# Minibinder substitutions against antitermination protein Q

The site on antitermination protein Q, from an unclassified Caudoviricetes phage, posed a problem of mixed chemistry. A binder had to cover leucine, isoleucine and alanine side chains while also accommodating charged residues and exposed loop backbone. All structures and outcomes below were computed rather than measured, and real binding may differ.

Target sequence: MTCTRINKALSDAFTAHSHWCRTGKSLASSKALMTAITGKDQRKIVPLEEQIEALLCRMASRELILADCIRMEHGAGWQSVARRRSPRTRNFLWLESTTYQKANLLGLTTRHYLAYLARARNEILGGLTQ

Starting binder, 86 residues: GRPMTPEEIVEMFADQLKEAGLPESQVPLQALYLLILAKQGELAPDNPLAKKAAKFKSGKNAKMSPEEMEEFKKSPVYKALKKARQ

Co-folded model of the target and the binder:
Amino acid sequence: MTCTRINKALSDAFTAHSHWCRTGKSLASSKALMTAITGKDQRKIVPLEEQIEALLCRMASRELILADCIRMEHGAGWQSVARRRSPRTRNFLWLESTTYQKANLLGLTTRHYLAYLARARNEILGGLTQ
Amino acid sequence: GRPMTPEEIVEMFADQLKEAGLPESQVPLQALYLLILAKQGELAPDNPLAKKAAKFKSGKNAKMSPEEMEEFKKSPVYKALKKARQ
């Protein structure tokens, strides 16, 4: 069980990213706060959610299953992942899905799904904090 | 002195955001984003948080002194954090 603030922060970042995928709106950025913090025009600051997306795309080009695990876990583009991974599954409801159901959709055991997810989360955190 | 870990830096920023009155639910995400911006060189040089960030590689304690906290409370960053509560 993760109890550290950075693990909570990373989970919140993926939740924000999933929200951004659905709406186009950044939860991690307010215009006034970012201007005060950076001293820059807001148009020149890449939102956190866009940074996560870019890292996920790079991850996908190298090891697609890792990116798919992140997306499935947090719901960020889950419909496209589900369609590609299990095109014959017609009644998958992400919001109500269990960890087992998410893993099964990706063709993984629950154990492998969770291991991939942990690796993928660590890789994204590393990319964000370099 | 060794460089601070990302976990240590996030905790330090989180403490400073809590002192500024940012709601607890927003603190973890904003602390992480400050770390990311600091690593990217995106913090304004005059920003009190940027001055503390400059110490990360030396491992110096980043806790603000009472004098530094008073200066921080006068900054545009602090005012923006107070507005974000609402």

Every substitution was in the binder. Each mutant was built on and compared with the incumbent, the best design up to that point.

## 1. E7Y, V10I, A44S

Predicted binding under E7Y, V10I and A44S was greatly impaired. In binder helix 1, Y7 added target C3 to its contact with I6, while I10 stayed against target R5 and I6. Loop residue S44 kept the backbone hydrogen bond to target I37. These contacts did not explain the loss.

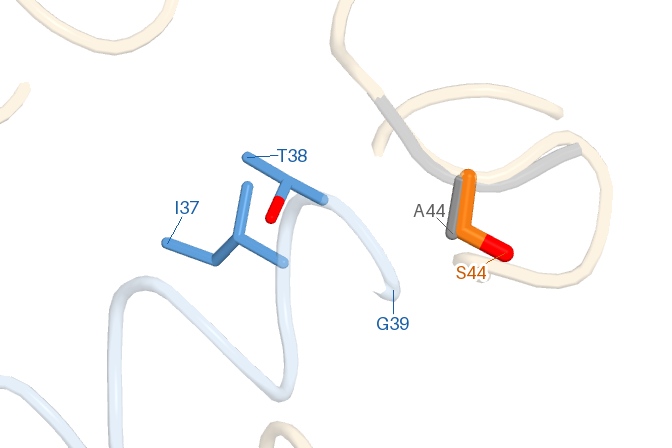
A44S near target I37, T38 and G39, with the old side chain gray, the new one orange and target residues blue. Each close-up shows one of several predicted models, with close polar atoms joined by dashes; the text follows the consensus of the predictions, so the two can differ.

## 2. L29Y, Y33W, A44F

L29Y, Y33W and A44F together strongly disfavored binding in the prediction, which found no reliable placement for the binder. L29 had rested against target D12, A13 and A28, Y33 against target A28, M34 and L48, and A44 against target T38. Larger aromatics may have overcrowded these positions.

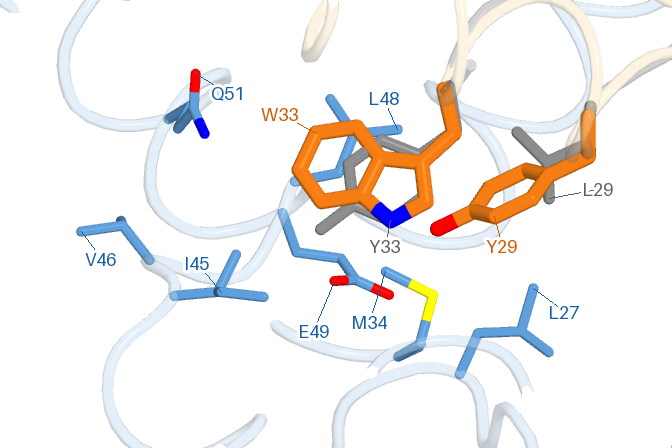
Y33W and L29Y with target L27, M34, V46 and L48.

## 3. V77T

V77T had essentially no effect on predicted binding, and was not kept. Valine in helix 5 had covered target A36 and I37, whereas the more polar threonine only grazed A36. Binder A84 replaced A80 against target L33, perhaps compensating.

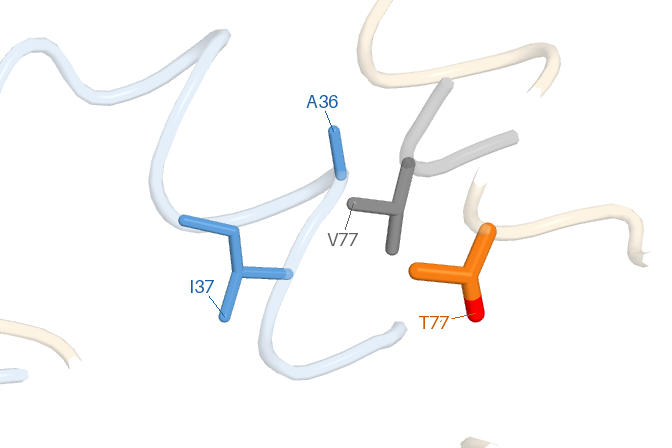
V77T beside target A36 and I37.

## 4. V27I, I36R, Q40L

Where V27I, I36R and Q40L were made, modelled affinity was about preserved, and the incumbent stayed. In helix 2, R36 retained contact with target L128, reached L48, and hydrogen-bonded to Q51 and the G127 and L128 backbone. L40 gave up glutamine's bond to target Q51, so gains and losses may have cancelled. Position 27 still only brushed target R5.

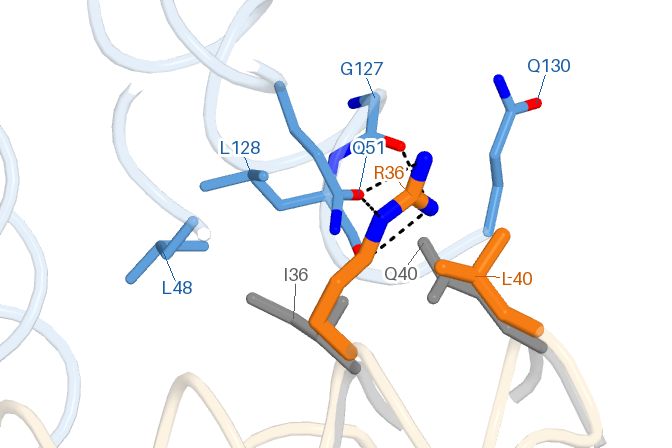
I36R and Q40L near target L48, Q51, G127 and L128.

## 5. D15G, L43Q, V77R

Binding under D15G, L43Q and V77R was predicted to be severely impaired. The binder shifted, and position 77 left target A36 and I37 for S29. A long, charged side chain probably suited that nonpolar patch poorly. Q43 only skimmed target Q130, and G15, though away from the target, could have loosened helix 1.

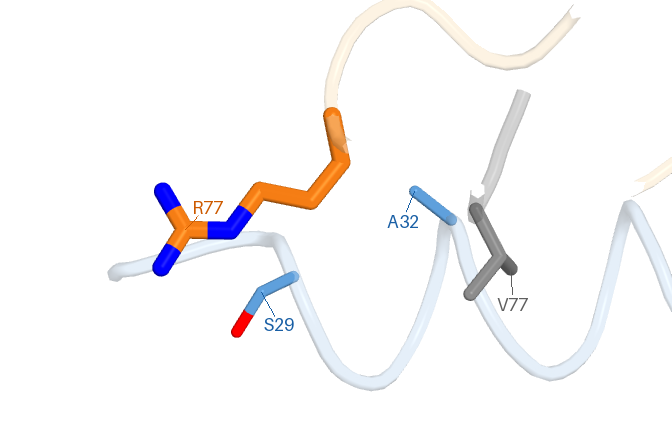
V77R near target S29 and A32, with the old binder laid onto the new pose.

## 6. E42K, K52R, M64A

E42K, K52R and M64A jointly favored predicted binding, and this mutant became the incumbent. Loop residue 42 traded its salt bridge with target K40 for contact with I45, a role that lysine's long hydrocarbon stem can fill. Elsewhere, binder E24 gained a salt bridge to target R5. Positions 52 and 64 had no lasting target contact, but no substitution could be credited individually.

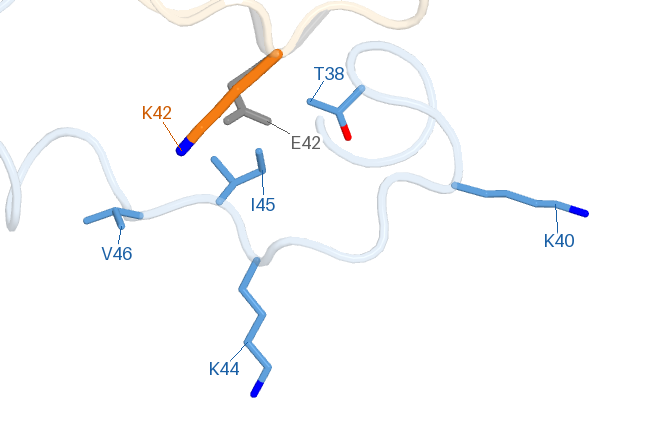
E42K with target T38, K40, K44 and I45.

## 7. P6L, Q30F, K39R

P6L, Q30F and K39R greatly weakened modelled binding. L6 settled against target I6 and N7, but binder V10 lost its hold on target R5 and I6, and E11 no longer lay against R5. F30 exchanged a hydrogen bond to the target A28 backbone for contact with L33, and R39 kept target T129 but lost Q130. Disturbance of helix 1 was one plausible cause.

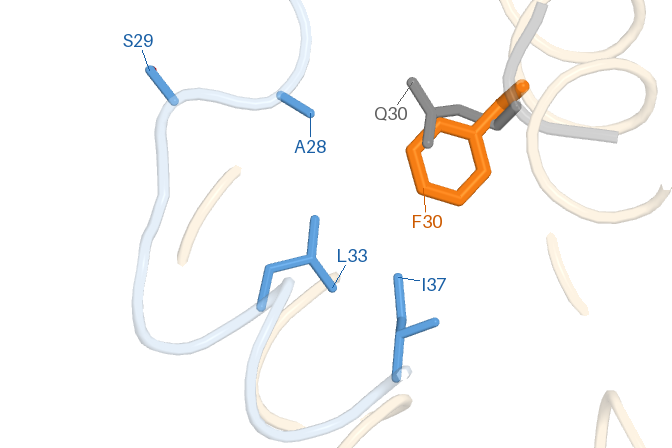
Q30F beside target A28, S29, L33 and I37.

## 8. Q40T, K42S, A44N

With Q40T, K42S and A44N, predicted affinity fell sharply. T40 lost the hydrogen bond to target Q51, and S42 no longer reached target I45, while N44 preserved alanine's contacts. The shorter side chains at 40 and 42 may have been unable to span the gap.

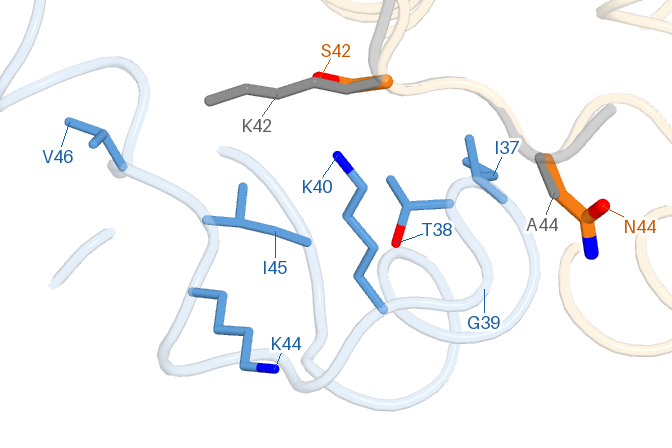
A44N and K42S near target I37, T38, K40 and I45.

## 9. Y33R

Predicted binding under Y33R was improved, and the substitution joined E42K, K52R and M64A in the new incumbent. Tyrosine had lain against target A28, M34 and L48 and bonded to the L48 backbone. Arginine instead hydrogen-bonded to target S29, and binder L37 lost contact with target M34. A flexible polar side chain may have fitted here more easily than a rigid ring, although the contacts alone did not account for the gain.

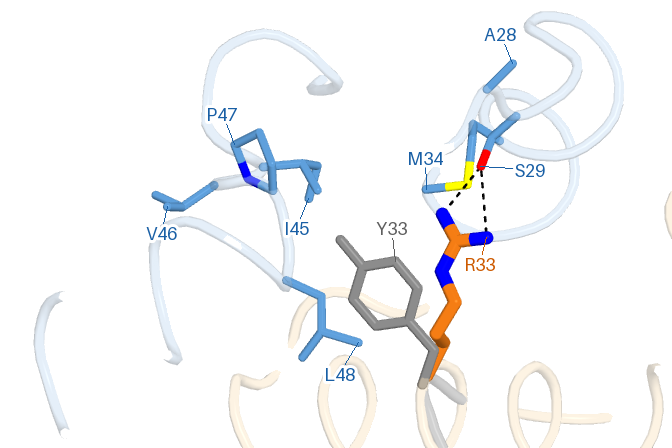
Y33R with target A28, S29, M34 and L48.

## 10. K42L

K42L in the binder's loop had a roughly neutral influence on computed binding, and was not carried forward. Lysine had touched target I45 and bonded to the K44 backbone, whereas leucine lay against target K40. Binder L37 also lost target I45. A positive charge at 42 therefore appeared dispensable.

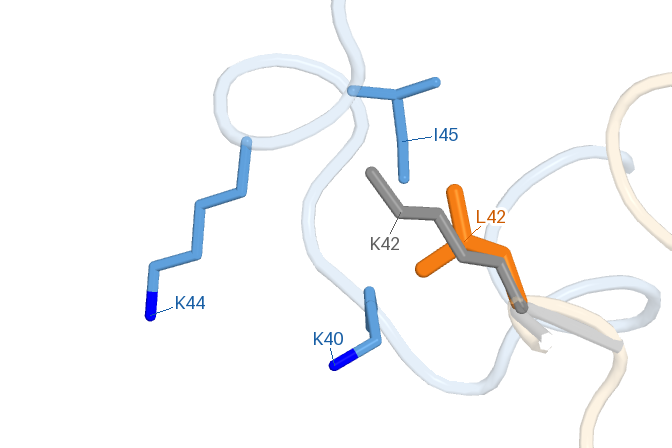
K42L beside target K40, K44 and I45.

## 11. K39Q, A44D, A84L

K39Q, A44D and A84L weakened predicted binding. Q39 stayed against target T129, D44 kept alanine's contacts and added target G39, and L84 in helix 5 reached target L33. The added contacts left the decline unexplained.

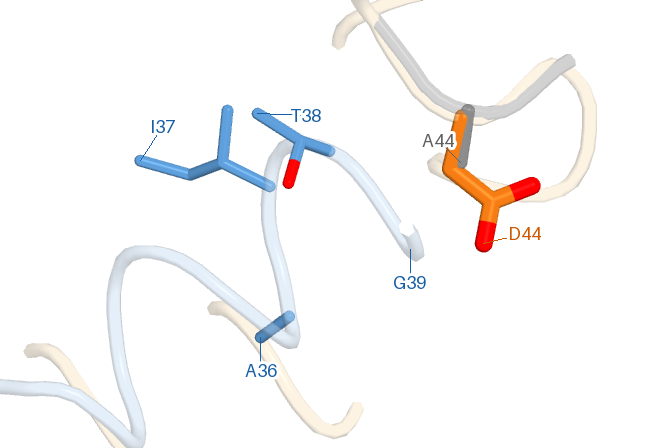
A44D near target A36, I37, T38 and G39.

## 12. K42Q, N47I, A80V

Where K42Q, N47I and A80V were made, expected affinity slipped. Isoleucine could not reproduce N47's hydrogen bond to the target I37 backbone, V80 left target L33, and Q42 turned from target I45 to K40. The binder shifted, gaining bonds from its Q26 to target S30 but losing E24's salt bridge and R33's hydrogen bond. Losing the anchor at 47 may have allowed this movement.

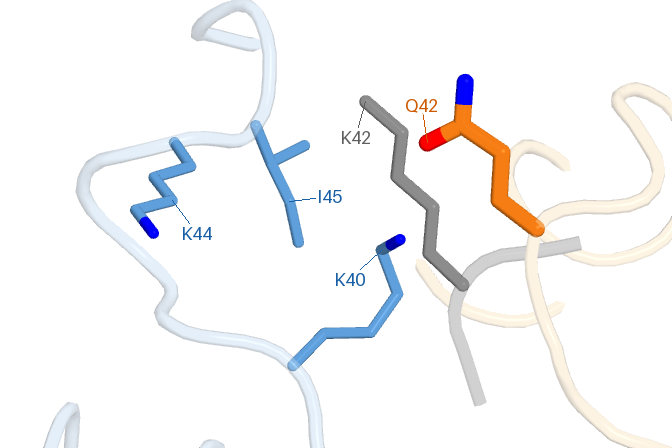
K42Q with target K40, K44 and I45.

## 13. K18R, K39Q, A44D

Modelled binding under K18R, K39Q and A44D was badly impaired. Q39 and D44 made the same contacts as in mutant 11. R18, like the lysine before it, placed a positive charge near target R5, and binder E24 lost its salt bridge to that residue. The bulkier cation may have disrupted the pairing.

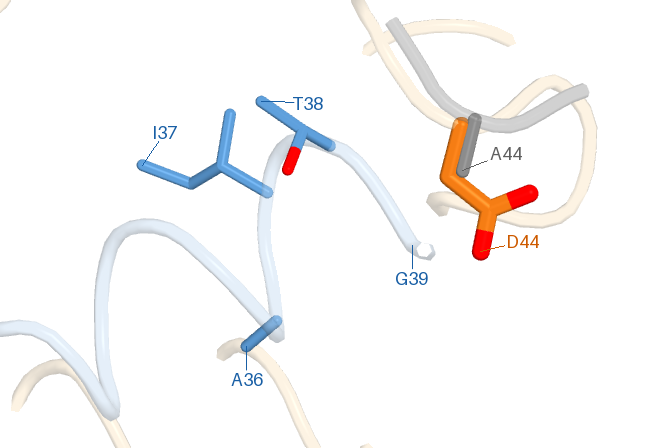
A44D beside target A36, I37, T38 and G39.

## 14. V27T, I36D, K42R

V27T, I36D and K42R strongly disfavored predicted binding, leaving no dependable model of the complex. I36 had covered target L128, and aspartate lacks the nonpolar surface that isoleucine or arginine could offer there. That was a plausible cause, though inseparable from the changes at 27 and 42.

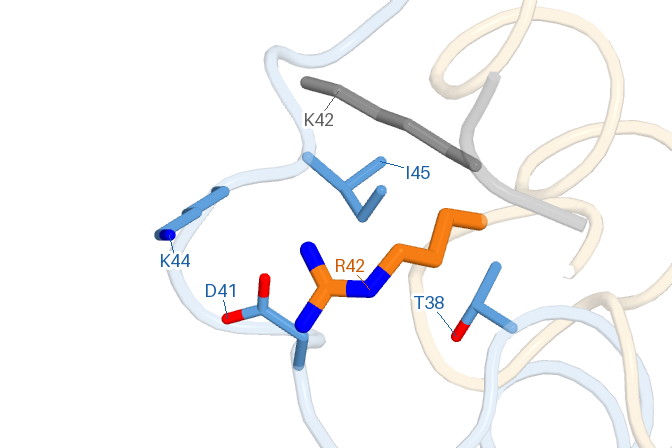
K42R near target T38, D41, K44 and I45, with the mutant laid onto the earlier design's pose.

## 15. E11R, P28I, L81F

E11R, P28I and L81F weakened computed binding substantially. R11 replaced a salt bridge to target R5 with a like charge that scarcely met it, probably the main cost. I28 kept proline's contacts with target R5, K8 and A9, and F81 added target I37 to L33. Binder L37 and K42 both lost target I45.

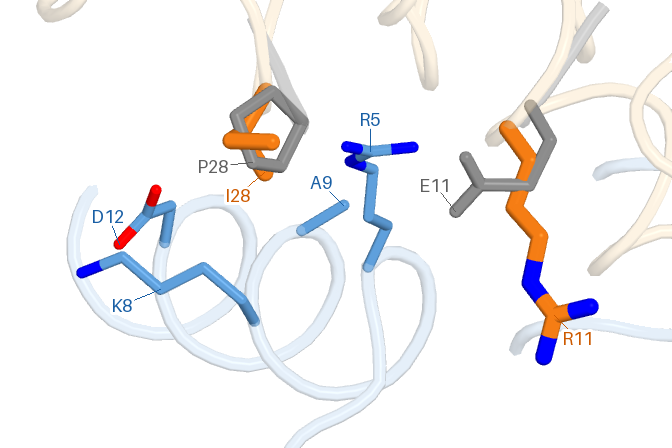
P28I and E11R with target R5, K8, A9 and D12.

## 16. A44D

Where A44D was made alone, predicted affinity was about preserved, and the incumbent stayed. The backbone hydrogen bond to target I37, which needs no side-chain donor, persisted along with the T38 contact, and aspartate also touched target G39. The losses in mutants 11 and 13 thus probably involved their other substitutions.

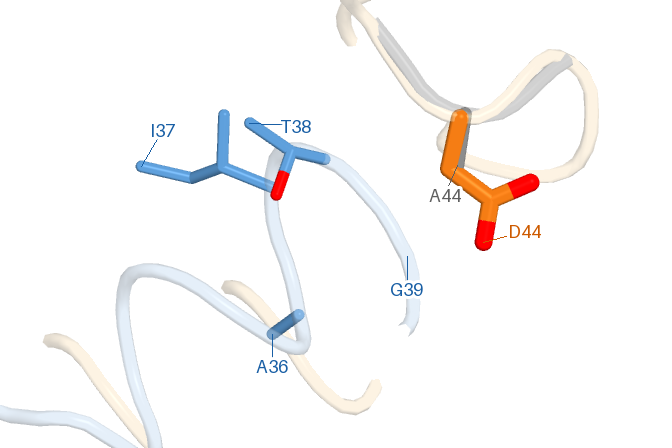
A44D with target A36, I37, T38 and G39.

## 17. N61G

Predicted binding under N61G was essentially unchanged, and it was not adopted. Neither residue at this loop position made lasting contact with the target, which likely explained the indifference.

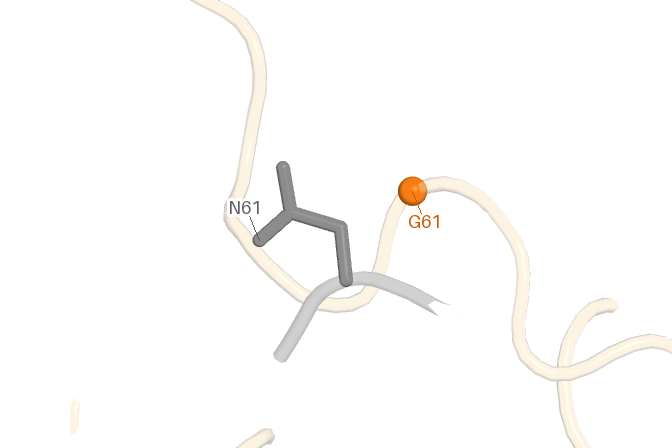
N61G, with no target residue close enough to be drawn.

## What the predictions favored

The best design was mutant 9, carrying Y33R, E42K, K52R and M64A. It was predicted to bind far better than the starting binder, with a confidently modelled interface.

Final binder: GRPMTPEEIVEMFADQLKEAGLPESQVPLQALRLLILAKQGKLAPDNPLAKRAAKFKSGKNAKASPEEMEEFKKSPVYKALKKARQ

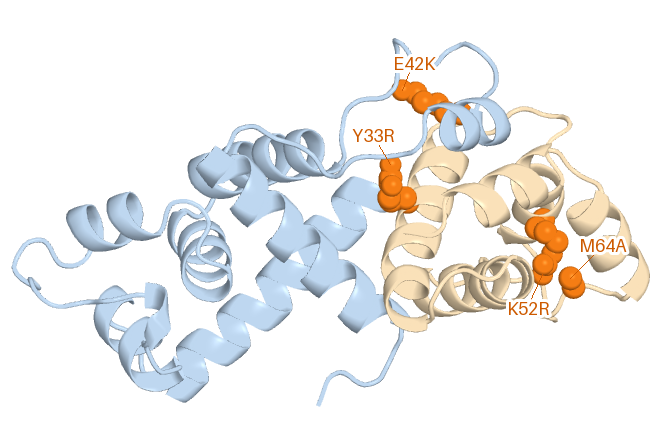
The final complex, with the target pale blue, the binder pale orange and side chains that differ from the start as orange spheres.

The predictions favored a largely nonpolar binder face. Binder P28 and L32 covered target A9, L35 and I36 met target T129 and L128, and L34, V77, A80 and L81 covered the target's L33, A36 and I37 patch. Around it, they favored acidic binder residues at 11 and 24 facing target R5, arginine over tyrosine at 33, and lysine or leucine at 42. Binder Q40 bonded to target Q51, while N47 and the backbone at 44, with either alanine or aspartate, held the target I37 backbone.

Mutants with added positive bulk near target R5, aspartate at 36, arginine at 77, shortened side chains at 40 and 42, or larger aromatics at 29, 33 and 44 were predicted to bind much worse. Those substitutions all came in groups, so they were combinations to avoid rather than established individual causes.